# A helical minibinder against a Nocardioides DUF6578 protein

The target was a DUF6578 domain-containing protein from Nocardioides.

Target sequence: MDALVWVDAYEVQCCGEPFTVGLNVTWPMSGQLNIAAFMELTGADTAASVSMAVDRHARRAEDTVDHTGTVTRIERYRCRHAQGHVVPGTVEVRPIFEADGWEPEEDGVDFVGYLVTLTDIQRAVEG

Starting binder: MLTEAEEKQIAEEYELKRLMRKVLRKKHDEIAASLPDDMSEADRKAAISERMREVKKAARKAFEAEVKRRRAQ

In silico complex, binder last:
Amino acid sequence: MDALVWVDAYEVQCCGEPFTVGLNVTWPMSGQLNIAAFMELTGADTAASVSMAVDRHARRAEDTVDHTGTVTRIERYRCRHAQGHVVPGTVEVRPIFEADGWEPEEDGVDFVGYLVTLTDIQRAVEG
Amino acid sequence: MLTEAEEKQIAEEYELKRLMRKVLRKKHDEIAASLPDDMSEADRKAAISERMREVKKAARKAFEAEVKRRRAQ
């Protein structure tokens, strides 16, 4: 079973480790996404397909459950912001094979995170 | 499932994450700029990673404290 998982740049930069296509990972995940901002970034169809985000800071402890899975695709997201919103037409999505959280930025262009496809996703037993 | 108040708080914490990303990026870039030009790419990445370790620890602690404060209100 495949899942689309959002990995915010902050989560990798503060608290995560580099990962690659092919790596088996165990990540804490929640369903707590800023839906309005996420739809601006990914579009409605993609946003509706994403059910979980890596989250080491979920609002409720019971909303965070470890999941294991194998990384099969990583898409890097960059965009511009104005007045707290994604500037239309500025979202850049690039498939990559290795992610370390320090994707290039240019003046005014922010690295915002990764959309990751995990296969064989399994919830931790204790969850 | 989430209340309106919880949704607003998630949005505010998302913005806090954006601010923290800027702080971390600034520190990362300052460290990278401070390294000798003659380092290999592998050595450069290792040095940045090592010097970022305490920066990341401090940022995580600050973020978690602020989130805890906001959730308690």

All structures were modeled, and all effects on binding are estimates that no experiment has tested.

## The face around target Tyr10

The first step was p.Arg21Trp/p.Arg60Phe. Arg21, in the binder's first helix, formed a salt bridge with target Asp8 and lay against Ala9 and Tyr10; Arg60, in its second helix, touched target Cys15. The predicted grip on the target loosened sharply, and no reliable binding mode emerged. Two flexible cations had become bulky aromatics, and either could have been responsible.

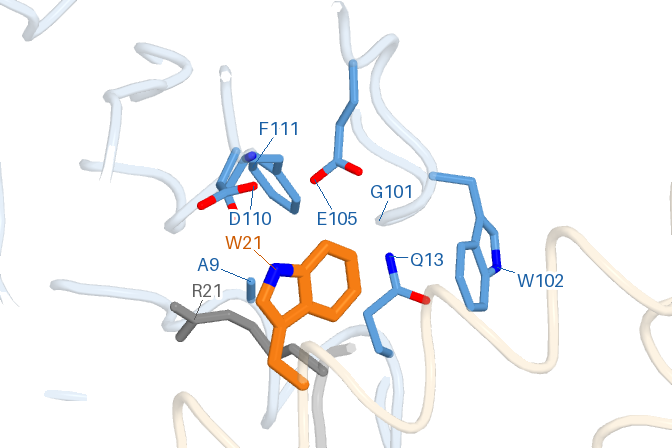
The p.Arg21Trp site near target Ala9, Gln13 and Phe111, with the old side chain gray, the new one orange and target residues blue. Each close-up shows one of several predicted models, with close polar atoms joined by dashes; only those that persist from model to model count as bonds in the text.

In p.Lys17Leu/p.Lys45Val, first-helix Lys17 had rested on target Tyr10 and paired with Glu11, while second-helix Lys45 only grazed target Asp100. The computed binding verdict was strongly unfavorable. The variant could not be placed with confidence. Leucine cannot form a salt bridge, making position 17 the likelier cause.

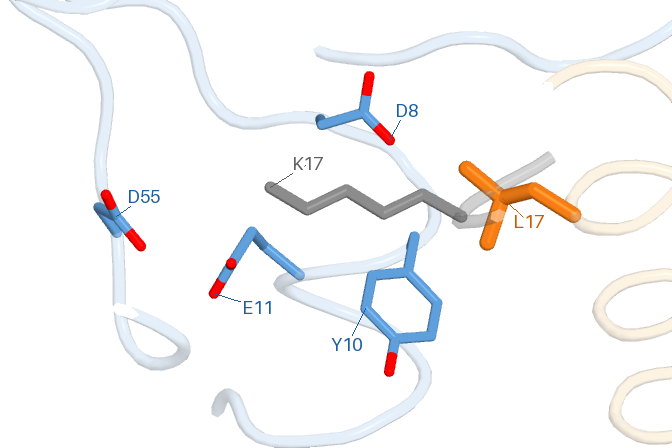
The p.Lys17Leu site with target Asp8, Tyr10 and Glu11.

The step p.Arg18Asp/p.Leu24Asp altered the binder's first helix, where Arg18 touched target His81 and Leu24 nestled against target Tyr10, Gln13 and Cys14. The variant behaved in the model as a compromised binder. It docked differently, with Asp18 making no lasting contact and Asp24 reaching only Cys14. Added carboxylates probably suited this acidic target poorly, particularly in a leucine's sheltered place.

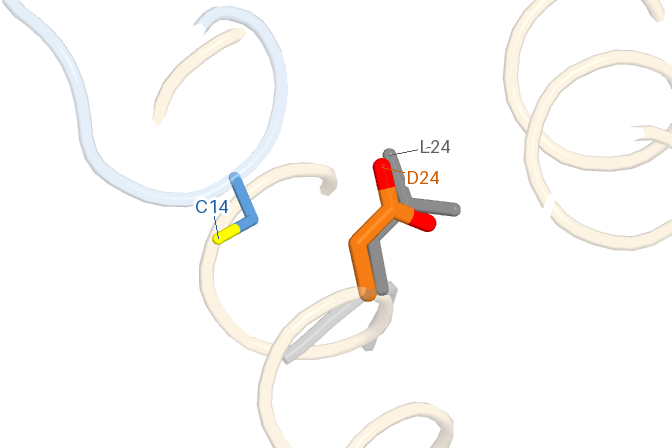
The p.Leu24Asp site beside target Cys14, with the old binder overlaid on the new pose.

Next, p.Lys17Leu/p.Phe63Asn replaced both the lysine that met target Tyr10 and Glu11 and the second-helix phenylalanine that lay against target Tyr10 and His57. The predicted effect on binding was severely detrimental, with no dependable pose. Both substitutions altered partners of Tyr10, and their costs could not be separated.

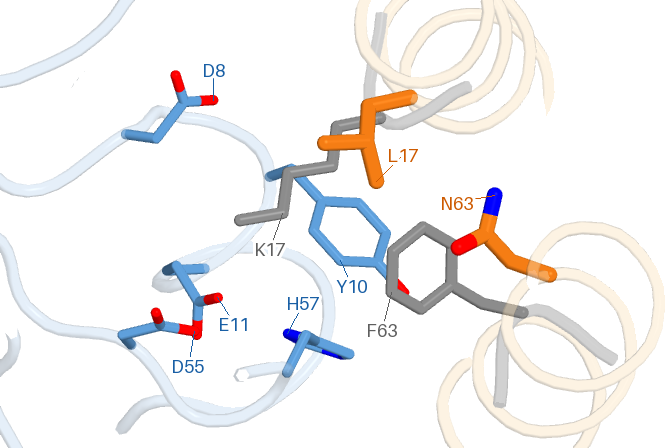
The p.Lys17Leu/p.Phe63Asn sites with target Tyr10, Glu11 and His57.

With p.Arg21Lys, the binder exchanged the arginine beside target Asp8, Ala9 and Tyr10 for another cation. The modeled grip loosened, and the docking became uncertain. Charge alone was evidently insufficient: arginine's longer reach and flat guanidinium group, with its several hydrogen-bond donors, probably mattered.

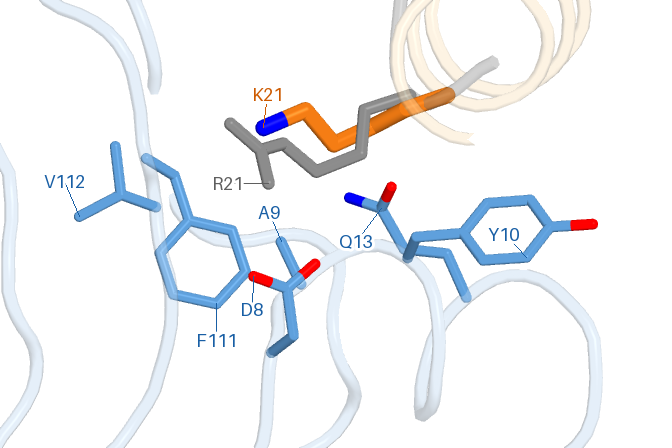
The p.Arg21Lys site with target Asp8, Ala9, Tyr10 and Phe111.

The same arginine, with its salt bridge to target Asp8, was replaced in p.Arg21Trp. Here the predicted verdict was strongly unfavorable. No trustworthy pose was found, so this substitution could by itself account for the first step's result. A rigid indole presumably reproduced neither arginine's shape nor its polar interactions.

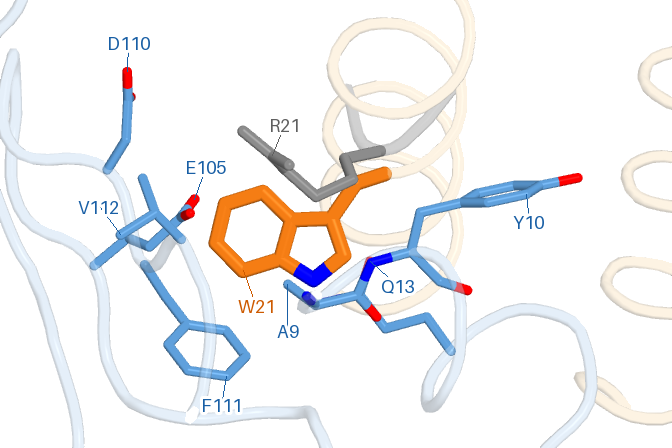
The p.Arg21Trp variant overlaid on the earlier pose, near target Ala9, Tyr10 and Phe111.

## Target His57 and its surroundings

The substitution p.Val67Leu lengthened a residue of the binder's second helix that had made no consistent target contact. The variant was predicted to be an improved binder and became the current lead. Leu67 now leaned on target His57. The extra carbon probably bridged a gap that valine could not, and leucine also generally suits a helix better.

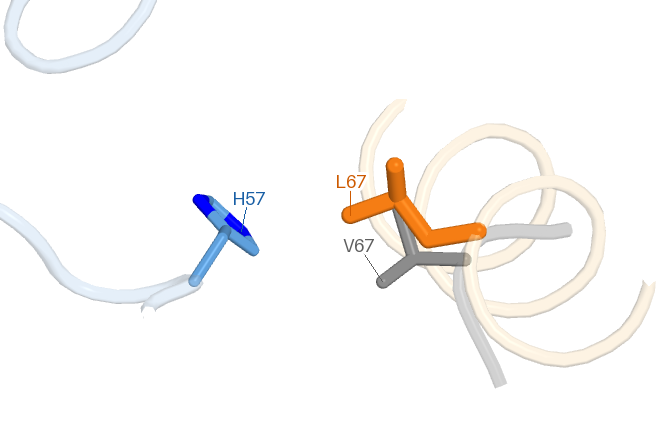
The p.Val67Leu site beside target His57.

In p.Lys17Phe/p.Arg71His, Lys17 had engaged target Tyr10 and Glu11. Arg71, late in the second helix, had hydrogen-bonded to the backbone of target His57 and Ala58 and lain against Arg59 despite their like charges. The computed effect on binding was severely detrimental, leaving no credible pose. Phenylalanine lacks lysine's charge and histidine lacks arginine's reach, so both may have contributed.

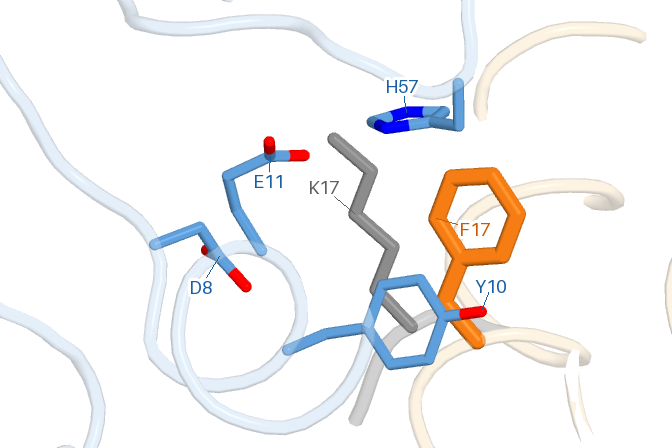
The p.Lys17Phe site with target Tyr10, Glu11 and His57.

The step p.Ala5Lys changed a residue near the binder's amino terminus that had no regular contact with the target. The predicted grip neither tightened nor loosened, and the current lead was retained. Lys5 also stayed clear, apparently too distant for its charge to matter.

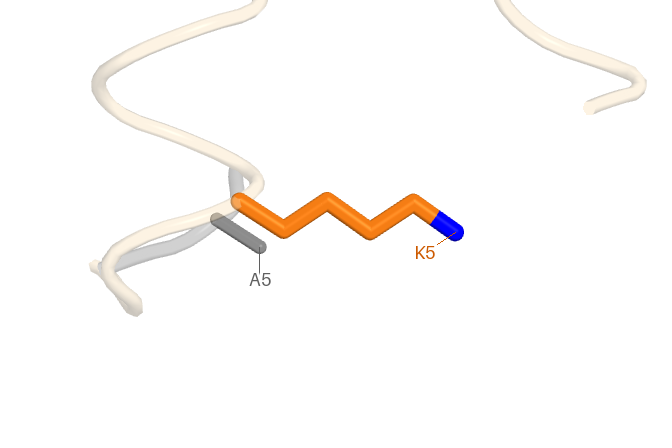
The p.Ala5Lys site, with no target residue near enough to be drawn.

For p.Ala11Gly/p.Phe63Asp, first-helix Ala11 had just brushed target Asn34, and Phe63 had contacted target Tyr10 and His57. The modeled verdict was unfavorable. Gly11 made no lasting contact, while Asp63 touched and hydrogen-bonded to both rings. Binder Lys56 gained a bond to the target's Gly16 backbone, but those from binder Gln9 to target Arg59 and binder Arg71 to the His57 backbone disappeared. The new bonds may not have repaid the lost aromatic surface, and glycine may have destabilized the helix.

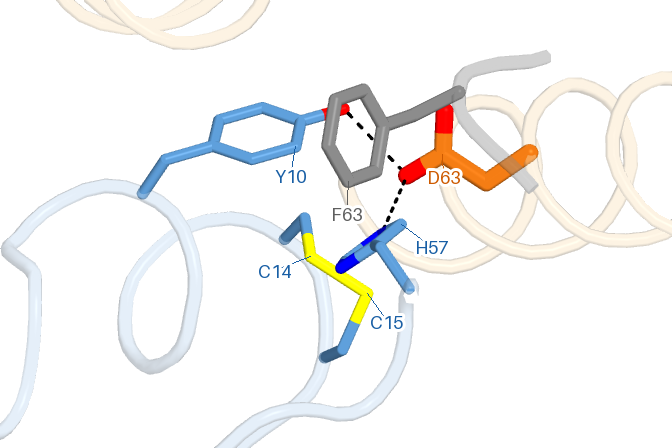
The p.Phe63Asp site with target Tyr10 and His57, the old binder overlaid on the new pose.

The substitution p.Phe63Leu put an aliphatic side chain in place of the ring touching target Tyr10 and His57. The variant behaved in the model as a badly compromised binder. Leu63 reached only Tyr10; binder Glu64 also lost His57, and binder Arg21 lost its salt bridge to target Asp8. Hydrophobicity alone seemed inadequate at a position where phenylalanine engaged both target rings.

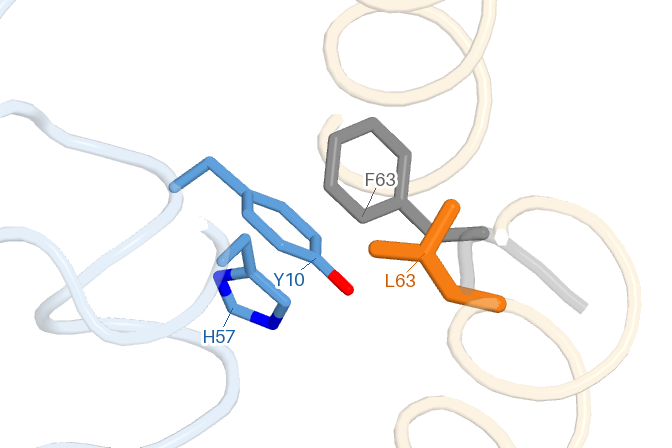
The p.Phe63Leu site with target Tyr10 and His57.

Then p.Lys17Tyr/p.Leu67His replaced the binder's partner for target Tyr10 and Glu11, together with the leucine on target His57. The predicted effect was severely detrimental, and no convincing complex formed. Every uncharged replacement of Lys17 had fared this way, suggesting that its salt bridge mattered, although each had been accompanied by another substitution.

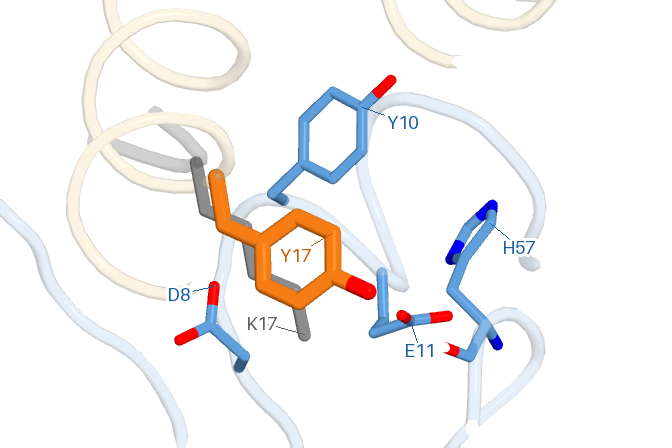
The p.Lys17Tyr variant overlaid on the earlier pose, near target Tyr10 and Glu11.

## Target Asn34 and the patch around Cys14

The step p.Tyr14Phe removed the hydroxyl from a first-helix residue lying against target Asn34 and Ala37. The computed grip loosened. Phe14 held no stable contact, binder Arg18 left target His81, and binder Arg21 lost its pairing with target Asp8. This edge of the interface may have preferred a polar group to a bare ring.

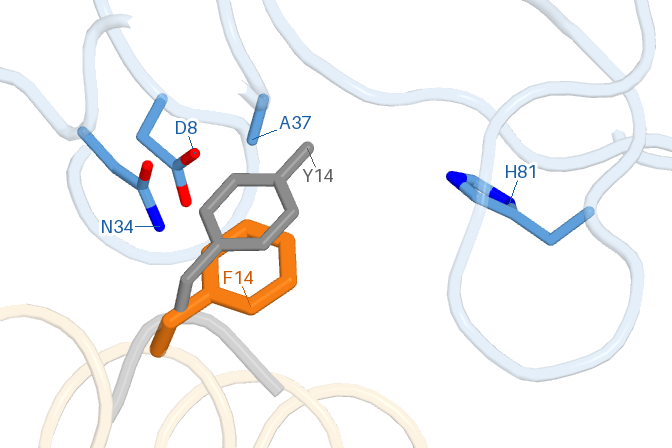
The p.Tyr14Phe site with target Asn34, Ala37 and His81.

In p.Leu24Phe/p.Lys45His, Leu24 had sat among target Tyr10, Gln13, Cys14 and Trp102, while Lys45 had no persistent partner. The predicted verdict was strongly unfavorable. Phe24 kept the same neighbors, His45 stayed clear, and binder Arg18 even gained a salt bridge to target Asp110. The contacts did not explain the result, though the ring may have fitted less comfortably.

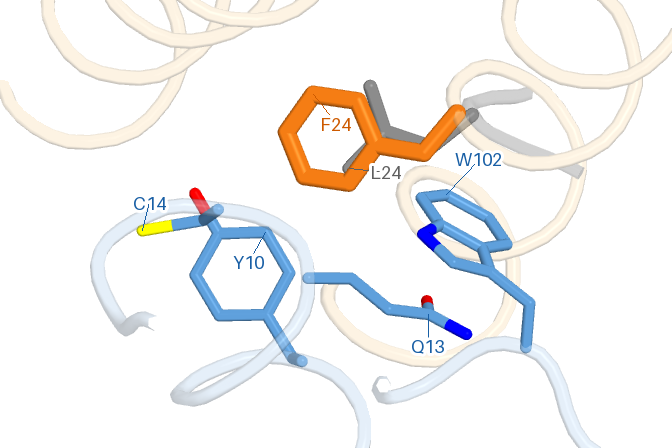
The p.Leu24Phe site among target Tyr10, Gln13, Cys14 and Trp102.

The step p.Leu24Tyr/p.Leu67Asn changed the leucine in that same patch and the one resting on target His57. The variant was predicted to be a badly compromised binder. Tyr24 retained the surrounding contacts, but Asn67 fell away from His57, binder Gln9 lost its bond to target Arg59, and binder Arg60 left target Cys15. Extra bulk at position 24 and lost packing at 67 were both plausible causes.

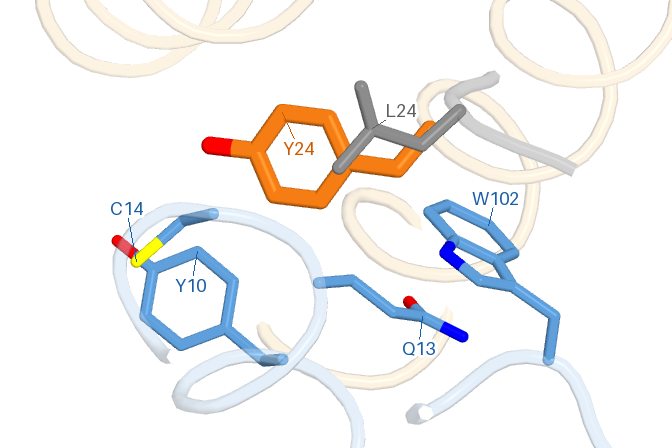
The p.Leu24Tyr site among target Tyr10, Gln13, Cys14 and Trp102.

## From the target's Trp102 loop back to Tyr10

Before p.Arg25Gln/p.Glu64Arg, first-helix Arg25 touched target Trp102, paired with Glu105 and hydrogen-bonded to the Glu103 backbone; second-helix Glu64 touched target His57. The modeled effect on binding was favorable, and the variant became the current lead. Gln25 kept the backbone bond and added one to target Gln13, while Arg64 stayed on His57. Binder Arg21 traded its Asp8 salt bridge for a bond to the target's Phe111 backbone, so that particular bridge appeared dispensable. The gain could have come from glutamine's bonding, from removing an acid at position 64, or both.

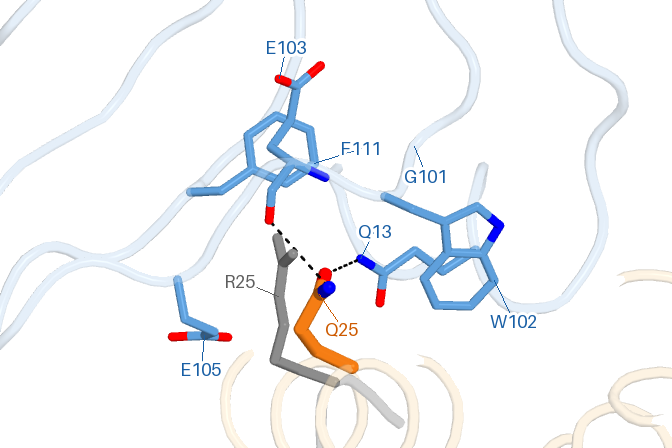
The p.Arg25Gln site with target Gln13, Trp102, Glu103 and Glu105.

In p.Arg18Phe/p.His28Arg, Arg18 had touched target His81 and paired with Asp110, and first-helix His28 had rested on target Trp102. The predicted grip neither tightened nor loosened, so the current lead stood. Both new residues packed against the same partners. Binder Arg21 picked up a salt bridge to Asp110, while binder Gln25 lost its hydrogen bonds; gains and losses may have canceled.

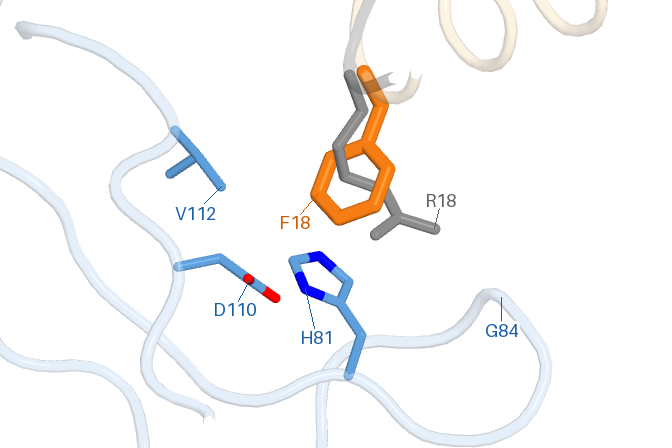
The p.Arg18Phe site with target His81 and Asp110.

The step p.Tyr14Asp/p.Met20Ala shortened two first-helix side chains. Tyr14 had hydrogen-bonded to the target's Gln32 backbone and touched Leu33 and Asn34, while Met20 lay on target Tyr10. The computed verdict was favorable, making this the current lead. Asp14 only skimmed Asn34, Ala20 still met Tyr10, and binder Gln25 and Arg71 lost bonds to the backbones of target Glu103 and Ala58, respectively. The contacts offered no clear explanation. Alanine may have eased crowding at Tyr10 while aspartate kept position 14 polar, but neither was tested alone.

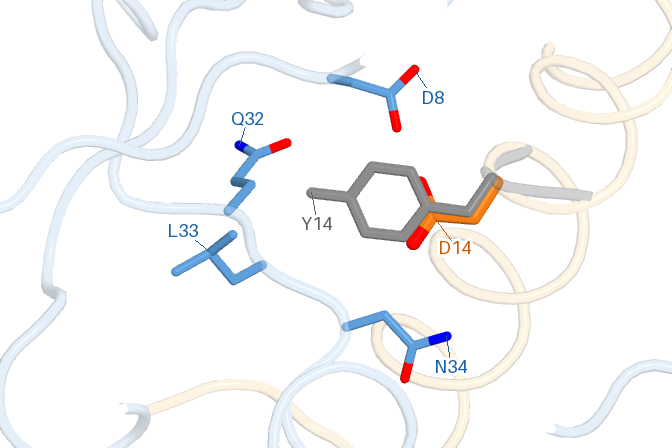
The p.Tyr14Asp site with target Gln32, Leu33 and Asn34.

The substitution p.Leu24Glu placed an acid where leucine had contacted target Tyr10, Gln13, Cys14 and Trp102. The variant behaved in the model as a badly compromised binder and had no reliable pose. Burying a carboxylate there was probably costly. Together with the aspartate and aromatic variants, this suggested a site selective for both nonpolar character and shape.

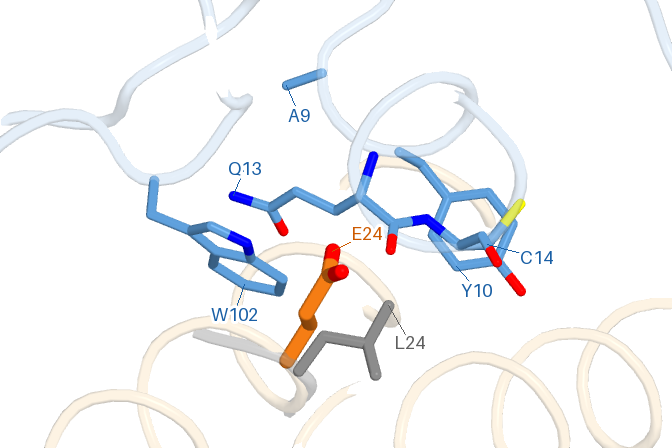
The p.Leu24Glu variant overlaid on the earlier pose, near target Tyr10, Gln13, Cys14 and Trp102.

## The assembled interface

The best design carried p.Tyr14Asp/p.Met20Ala/p.Arg25Gln/p.Glu64Arg/p.Val67Leu. It was predicted to bind far better than the starting binder, with a confidently modeled interface.

Final binder: MLTEAEEKQIAEEDELKRLARKVLQKKHDEIAASLPDDMSEADRKAAISERMREVKKAARKAFRAELKRRRAQ

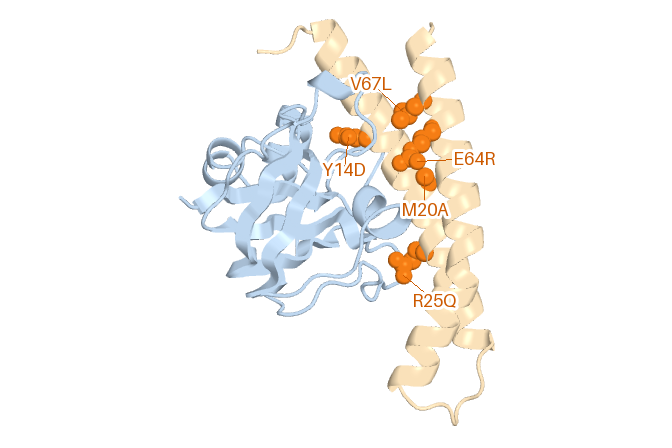
The final complex, with the target pale blue, the binder pale orange and side chains differing from the start as orange spheres.

The predictions favored a binder that surrounded target Tyr10. From the first helix, this meant Arg21, which in the final model paired with target Glu105 and bonded to the Phe111 backbone; a compact, nonpolar Leu24 among target Tyr10, Gln13, Cys14 and Trp102; and probably a cation at position 17 facing target Glu11. From the second helix, it meant an aromatic Phe63 between target Tyr10 and His57, with Leu67 extending the packing on His57.

Gln25 with Arg64, and Asp14 with Ala20, were favored as pairs, their individual contributions unresolved. Binder position 5 accepted lysine, and positions 18 and 28 tolerated a joint change. The predictions argued against lysine or tryptophan at 21, acids and probably aromatics at 24, smaller side chains at 63, phenylalanine at 14 and, less conclusively, uncharged residues at 17.